Nanobody variants against an outer membrane beta-barrel protein from Gemmatimonadota bacterium

Target, an outer membrane beta-barrel protein (possibly one domain of it): MRTVLFAALLAATVPTLASAQGGSFETTLGGGVTIPMGNTADLYETGFHGAASIGYRALDSKVAFKLHASLHRLNQDAFTDAHANVFAAFVRADLDVSPMAYVIGGVGIVRNENQAVVSGVRFTNTNSDPAMTAGMGIRFGKNLFAEGRLMYGFGDPKSTLIPITVGLRF
Starting nanobody, numbered like the target by simple position along the chain: QVQLVESGGGLVQAGGSLRLSCAASGITFHIYFMAWYRQDPGKQRALVARITPFGFPDYDDSVKGRFTISRDNAKNTVHLQMNSLKPEDTAVYYCNAENRKRRADYWGQGTQVTVSS
Nobody has measured binding here; the structures and the effects described are all computed by a structure prediction model.

Q: Arg50 sits in CDR2, the second of the nanobody's three binding loops, and lies against the target's Phe79. What does Arg50Leu do?

A: The swap is predicted to be harmful, so the starting design remains the current lead. Arginine offers a long side chain with a positive charge at its end, and the charge can sit favorably against an aromatic ring. Leucine is shorter and uncharged, which may be why it falls behind, but the model does not place it reliably, so its new contacts are unknown.

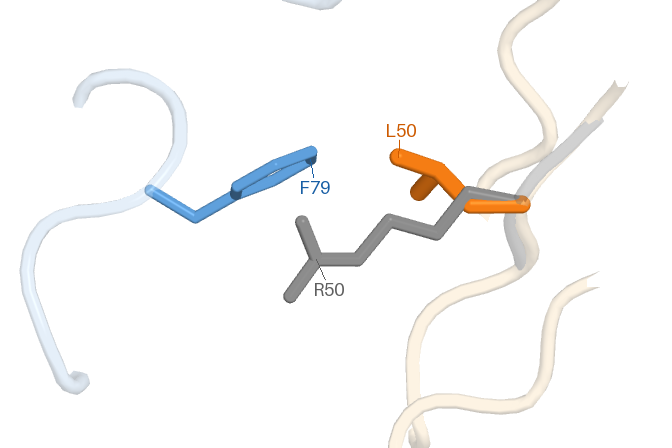
Arg50Leu laid onto the earlier design's pose, with the old side chain gray, the new one orange and the target's Phe79 blue. The close-ups each come from a single predicted structure, whose polar contacts are dashed; only those that persist from model to model count as bonds in the text.

Q: Further along CDR2, the binder's Phe56 touches six target residues: Asn114, Gln115, Ala116, Phe123, Thr124 and Asn125. What if it becomes proline, as Phe56Pro?

A: This variant is predicted to bind worse, and the current lead stands. Phenylalanine spreads a broad, flat ring over this patch. Proline is smaller and has no aromatic ring, so it probably cannot cover the same surface, though its position is too uncertain to show what it does touch.

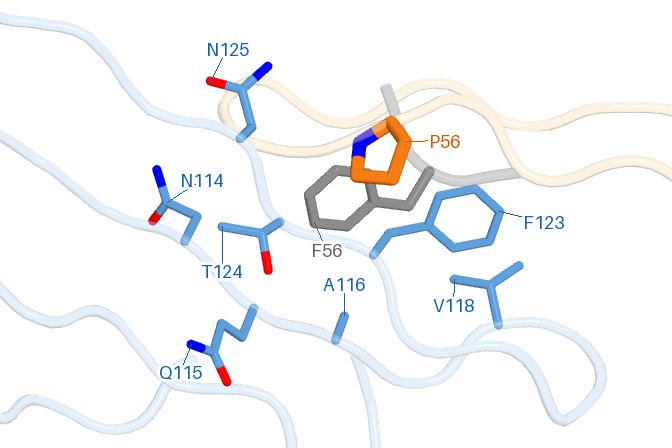
Phe56Pro beside the target's Asn114, Gln115, Ala116, Val118, Phe123, Thr124 and Asn125.

Q: Now three swaps at once: Ile31Arg + Arg50Asn + Phe54Tyr. In the current lead, Ile31 of CDR1 packs against Asp42 and Leu43, Arg50 against Phe79, and Phe54 of CDR2 against Leu43, Tyr44, Gln76 and Asn114. How does the trio fare?

A: It scores far below the current lead, which is kept. None of the three new side chains is placed with confidence, so the contacts cannot say how the loss arises. Nor can the blame be divided, since the swaps arrive together.

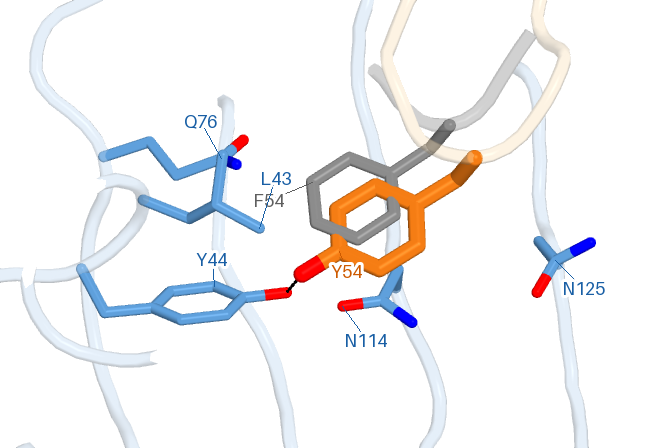
The Phe54Tyr part of the variant, beside the target's Leu43, Tyr44, Gln76, Asn114 and Asn125.

Q: Take Phe54 by itself, and trim it to a smaller greasy side chain with Phe54Val. Is nonpolar character enough?

A: Apparently not: predicted affinity decreases, and the current lead is unchanged. Valine is nonpolar like phenylalanine but much smaller and without a ring, so it likely fills less of the space between Leu43, Tyr44, Gln76 and Asn114. Its modelled position is unclear, which leaves that as an inference.

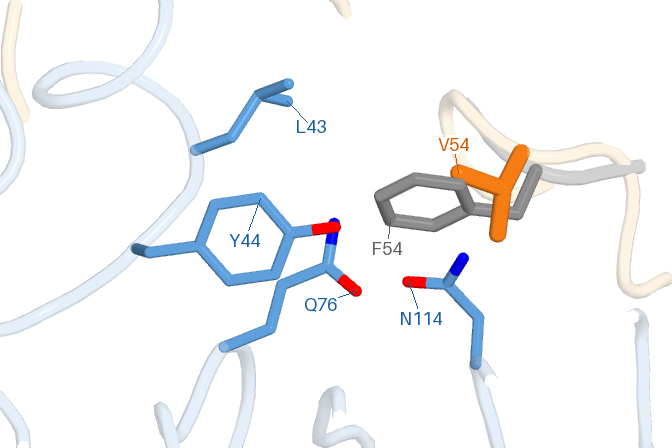
Phe54Val beside the target's Leu43, Tyr44, Gln76 and Asn114.

Q: Phe33, in CDR1, rests on the target's Phe79. What does Phe33Met change?

A: The variant is predicted to bind better and becomes the current lead, carrying Met33 forward. The listed contact is the same before and after: each side chain packs against Phe79. Methionine is nonpolar too, but slimmer and more flexible, so it may settle more easily against that ring; the contacts alone do not prove it.

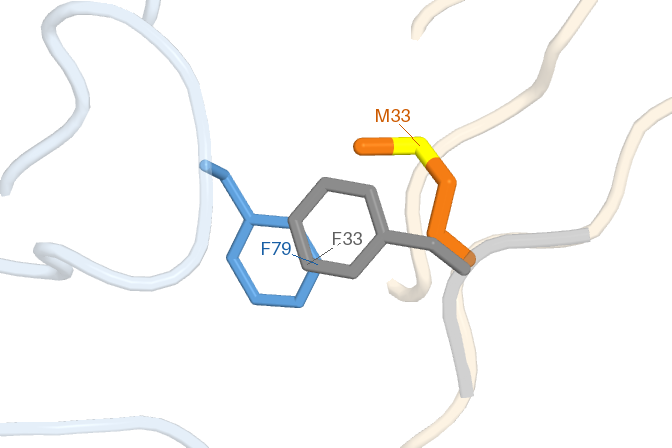
Phe33Met beside the target's Phe79.

Q: Thr52 of CDR2 is a near neighbor, and in the current lead it holds no steady contact with the target. What follows from Thr52Ser, which removes just one methyl group?

A: This swap is predicted to be helpful, and Ser52 joins Met33 in the new current lead. Ser52 now packs against Phe79, and the binder's Asp58 gains contact with the same ring. A plausible reading is that the smaller side chain lets this part of the interface sit closer.

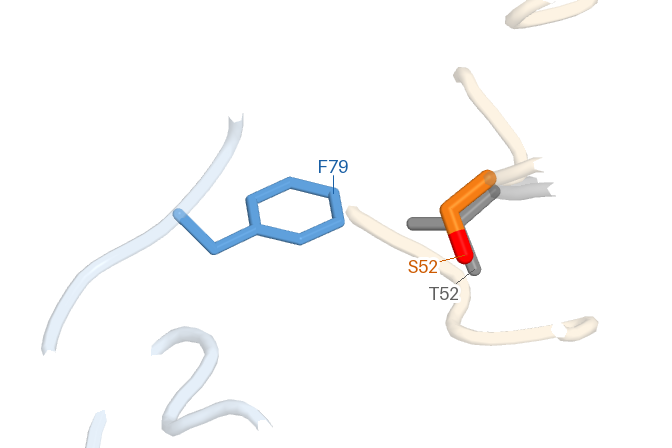
Thr52Ser beside the target's Phe79.

Q: Back to Phe54, which in the current lead also makes a hydrogen bond from its backbone to Asn125. What does the small, polar serine of Phe54Ser do there?

A: It is expected to hurt badly, so the current lead holds. The backbone bond to Asn125 survives, and Ser54 gains a hydrogen bond to Gln76, but packing against Leu43, Tyr44 and Gln76 disappears, leaving only Asn114. One polar bond probably does not repay the loss of so much nonpolar surface.

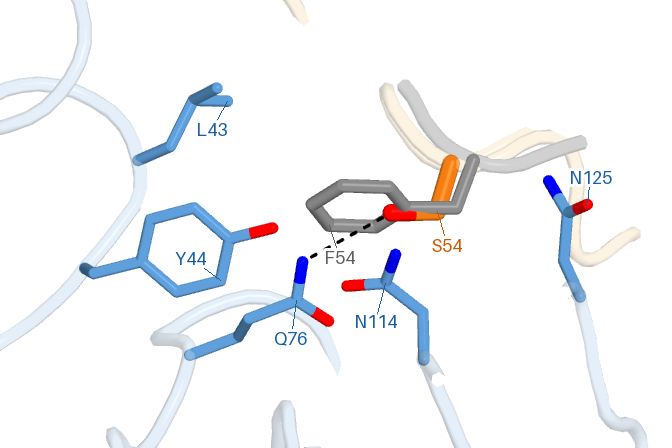
Phe54Ser beside the target's Leu43, Tyr44, Gln76, Asn114 and Asn125.

Q: Next comes Asp58Thr + Arg100Lys + Lys101Tyr. Asp58, in CDR2, packs against Phe79 and Val118; in CDR3, Arg100 only grazes Asp77, while Lys101 packs against Asp42 and Tyr44. What do the three do together?

A: Together they are predicted to be very harmful, and none is kept. Yet Tyr101 gains contacts, reaching Asp42, Leu43, Glu45, Ala78 and Phe79, with a hydrogen bond to Glu45. Against that, Thr58 loses Phe79, Lys100 has no steady contact, and Phe54 loses its backbone bond to Asn125. The variant also gives up the positive charge at 101 near acidic Asp42, a possible cost, but the three effects cannot be separated.

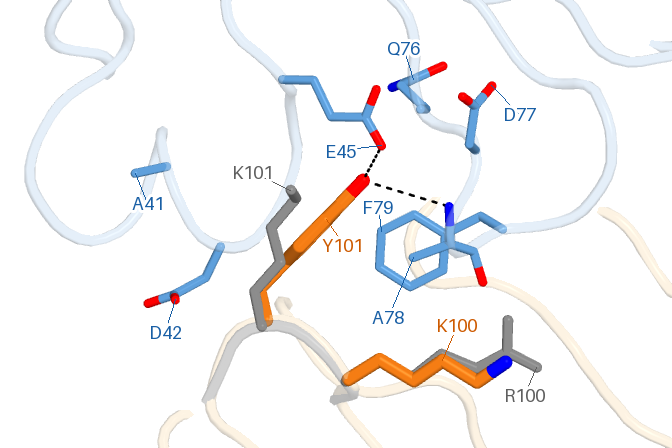
Arg100Lys and Lys101Tyr beside the target's Ala41, Asp42, Glu45, Gln76, Asp77, Ala78 and Phe79.

Q: If a small side chain at 52 touches Phe79, would a large one do more? The variant is Ser52Tyr.

A: Its score falls below that of the current lead, which keeps Ser52. Tyr52 does touch both Ala78 and Phe79, while Phe54 gains packing on Asn125 and Lys101 on Asp77. But Met33 and Asp58 both lose Phe79, and Phe54 loses its backbone bond to Asn125. The bulky ring probably crowds its neighbors off the surface they share.

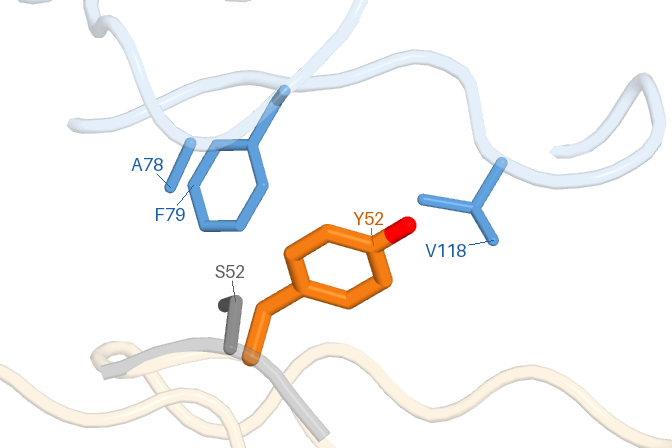
Ser52Tyr beside the target's Ala78, Phe79 and Val118.

Q: Lys101 can also be tested without companions. What does the large aromatic side chain of Lys101Trp do beside Asp42 and Tyr44?

A: Predicted affinity decreases sharply, and Lys101 stays in the current lead. Tryptophan carries no charge, so any attraction between lysine and the acidic Asp42 is gone, a likely part of the cost. Where the new ring goes is not resolved.

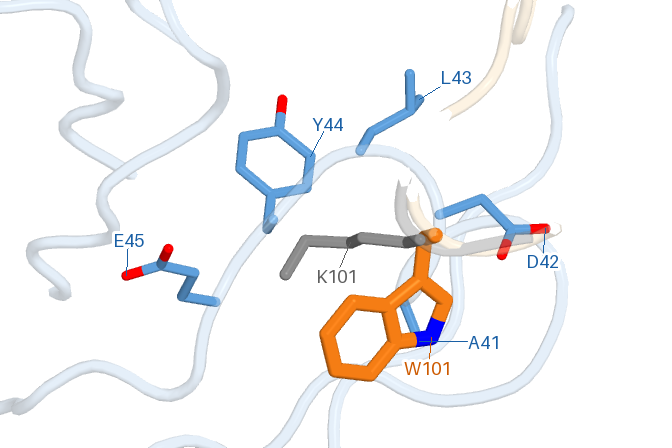
Lys101Trp beside the target's Ala41, Asp42, Leu43, Tyr44 and Glu45.

Q: At position 56, does the ring matter, or only the greasiness? Phe56Leu keeps the second and drops the first.

A: The loss is predicted to be large, and the current lead keeps Phe56. Leucine is nonpolar but lacks the flat ring that spans the patch from Asn114 to Asn125, which suggests that greasiness alone is not enough. Its own contacts cannot be read with confidence.

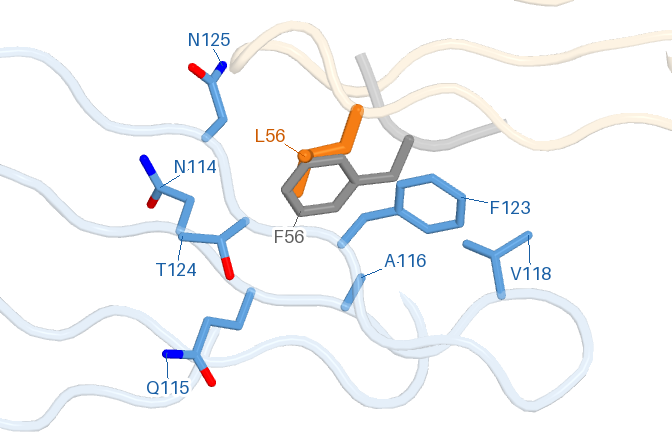
Phe56Leu beside the target's Asn114, Gln115, Ala116, Val118, Phe123, Thr124 and Asn125.

Q: Three swaps now fall in CDR1 and CDR3: Thr28Ile + Ile31Thr + Asn99Leu. Thr28 grazes Asn39, Ile31 packs against Asp42 and Leu43, and the side chain of Asn99 bonds to the backbone of Asp42. What is the combined effect?

A: The trio is predicted to bind better, so all three swaps enter the current lead. Ile28 still grazes Asn39, and Thr31 keeps both of its contacts. Leu99 packs against Asp42 instead of hydrogen bonding to it, and Arg102 loses a hydrogen bond to Asn39. The contacts do not explain the gain, and no single swap can claim it.

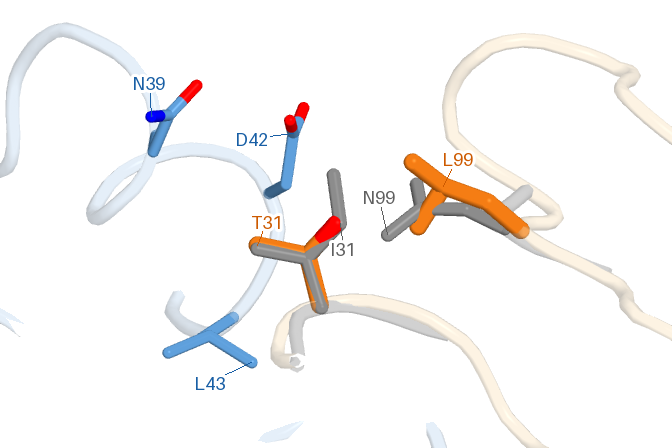
Ile31Thr and Asn99Leu beside the target's Asn39, Asp42 and Leu43.

Q: What of Ile28Val + Thr31Val + Phe56Tyr, which adjusts two CDR1 positions and adds a hydroxyl to the ring at 56?

A: This combination is predicted to bind worse, and the current lead stays as it is. Val28 grazes Asn39 as before, and Val31 adds Asn39 to its contacts with Asp42 and Leu43. Tyr56 gains hydrogen bonds to the backbone of Asn114 and Gln115 but loses Thr124 and Asn125. Those lost contacts may matter, though the joint result cannot single out Tyr56.

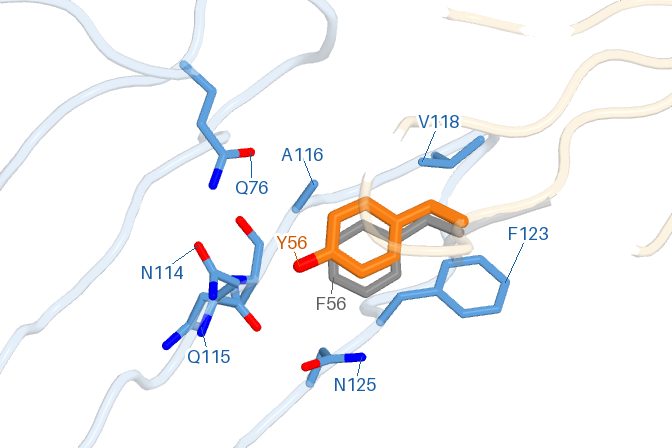
Phe56Tyr beside the target's Gln76, Asn114, Gln115, Ala116, Val118, Phe123 and Asn125.

Q: How does Phe56Leu + Asp58Tyr + Arg100Lys compare? In the current lead Asp58 packs against Phe79 and Val118 and hydrogen bonds to Ser119, while Arg100 grazes Asp77.

A: Far below the current lead, which is retained. Phe56Leu alone is already predicted to be very harmful in an earlier lead, so it may account for much of this loss. What Tyr58 and Lys100 add is unknown, since none of the new side chains is placed with confidence.

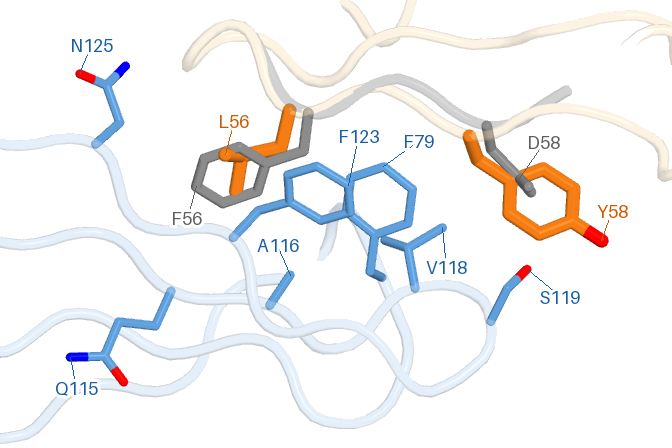
Phe56Leu and Asp58Tyr beside the target's Phe79, Gln115, Ala116, Val118, Ser119, Phe123 and Asn125.

Q: Phe54Tyr appeared earlier in company. What does it do alone, keeping the ring and adding only a hydroxyl?

A: By itself it is predicted to be strongly harmful, and Phe54 stays. Tyr54 keeps all four packing partners, Leu43, Tyr44, Gln76 and Asn114, and even gains hydrogen bonds to Tyr44 and Gln76. The backbone bond to Asn125 is lost, however. Perhaps the added polar group sits poorly in a spot that suits a plain ring; the contact list does not settle it.

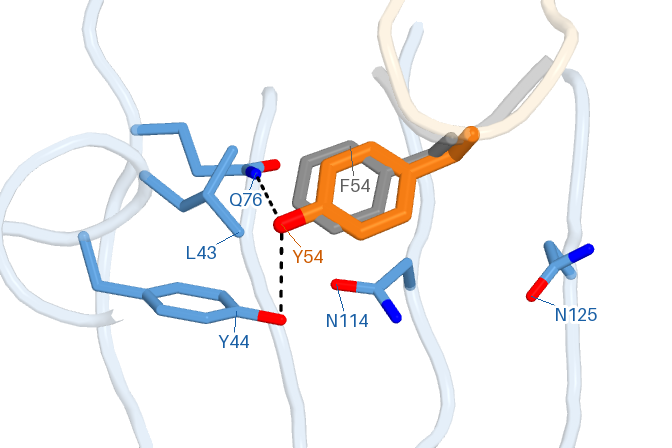
Phe54Tyr beside the target's Leu43, Tyr44, Gln76, Asn114 and Asn125.

Q: Thr31 lies against Asp42 and Leu43. What happens when it takes on a negative charge, as Thr31Asp?

A: The variant is expected to hurt a great deal, and the current lead keeps Thr31. Asp31 brings its charge close to the target's Asp42, also negative, and the two should repel. Asp58 loses its contact with Phe79 as well.

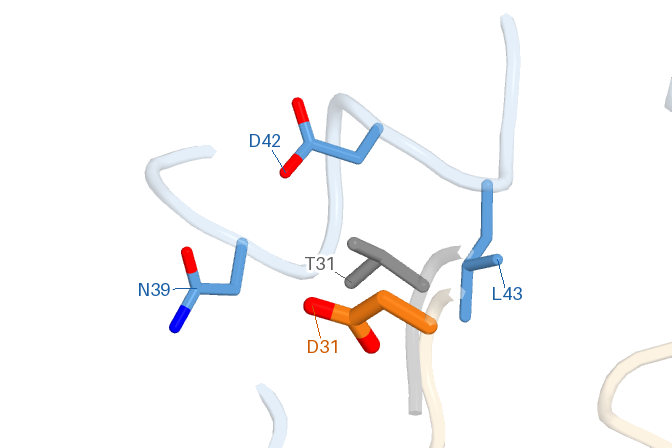
Thr31Asp beside the target's Asn39, Asp42 and Leu43.

Q: And if the ring at 56 is made larger rather than smaller, with Phe56Trp?

A: That, too, scores far below the current lead, and Phe56 remains. Trp56 still packs against Asn114, Gln115, Ala116 and Phe123 but loses Thr124 and Asn125. Elsewhere, Phe54 loses its backbone bond to Asn125 and Asp58 its contact with Phe79. The double ring is probably too big for this place.

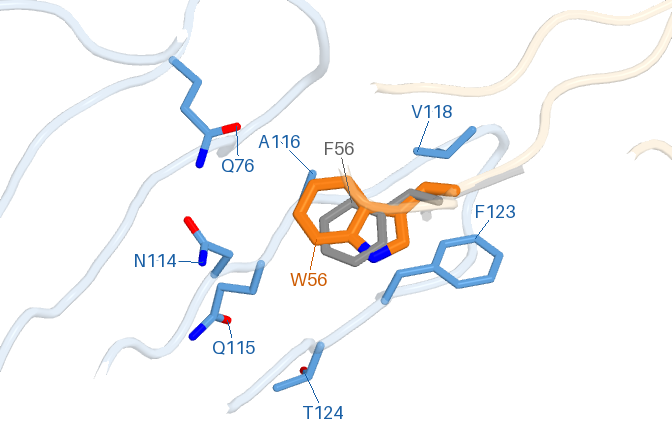
Phe56Trp beside the target's Gln76, Asn114, Gln115, Ala116, Val118, Phe123 and Thr124.

The current lead is therefore the best design overall: the starting nanobody with Thr28Ile + Ile31Thr + Phe33Met + Thr52Ser + Asn99Leu. It is predicted to bind far better than the start.

Final design: QVQLVESGGGLVQAGGSLRLSCAASGIIFHTYMMAWYRQDPGKQRALVARISPFGFPDYDDSVKGRFTISRDNAKNTVHLQMNSLKPEDTAVYYCNAELRKRRADYWGQGTQVTVSS

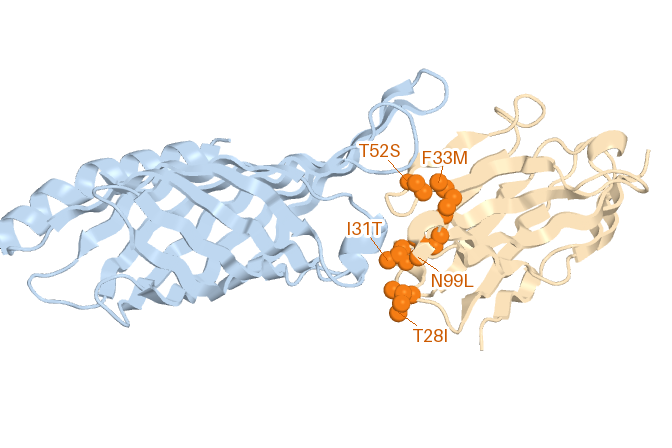
The whole final complex, with the target pale blue, the binder pale orange and the side chains that differ from the start shown as orange spheres.

What does this target want from a binder? The predictions favor phenylalanine at two CDR2 positions above all. At 54, valine, serine and tyrosine each lose when tried alone, so the site seems to want a full-sized, plain nonpolar ring. At 56, proline, leucine and tryptophan each lose alone, and tyrosine loses in company, which points to a single ring of just that size.

Around the target's Phe79, the predictions favor a shared fit: methionine at 33, arginine at 50 and small serine at 52, where tyrosine displaces its neighbors. Aspartate at 58 touches Phe79 and Val118 and bonds to Ser119, but its replacements were tried only in groups, so its own value remains unproven.

Near the target's acidic Asp42 and Glu45, positive charge looks useful. In the final model Lys101 pairs with Glu45 and Arg102 with Asp42; tryptophan at 101 is predicted to be very harmful, while 102 is never varied. Threonine at 31 is acceptable and aspartate is to be avoided. Isoleucine at 28 and leucine at 99 come with a helpful trio, so their separate merits are open.

A last caution concerns counting contacts. Several variants gain hydrogen bonds or packing and still fall behind, so a new contact is worth having only if the neighboring ones survive, and even then the prediction may disagree.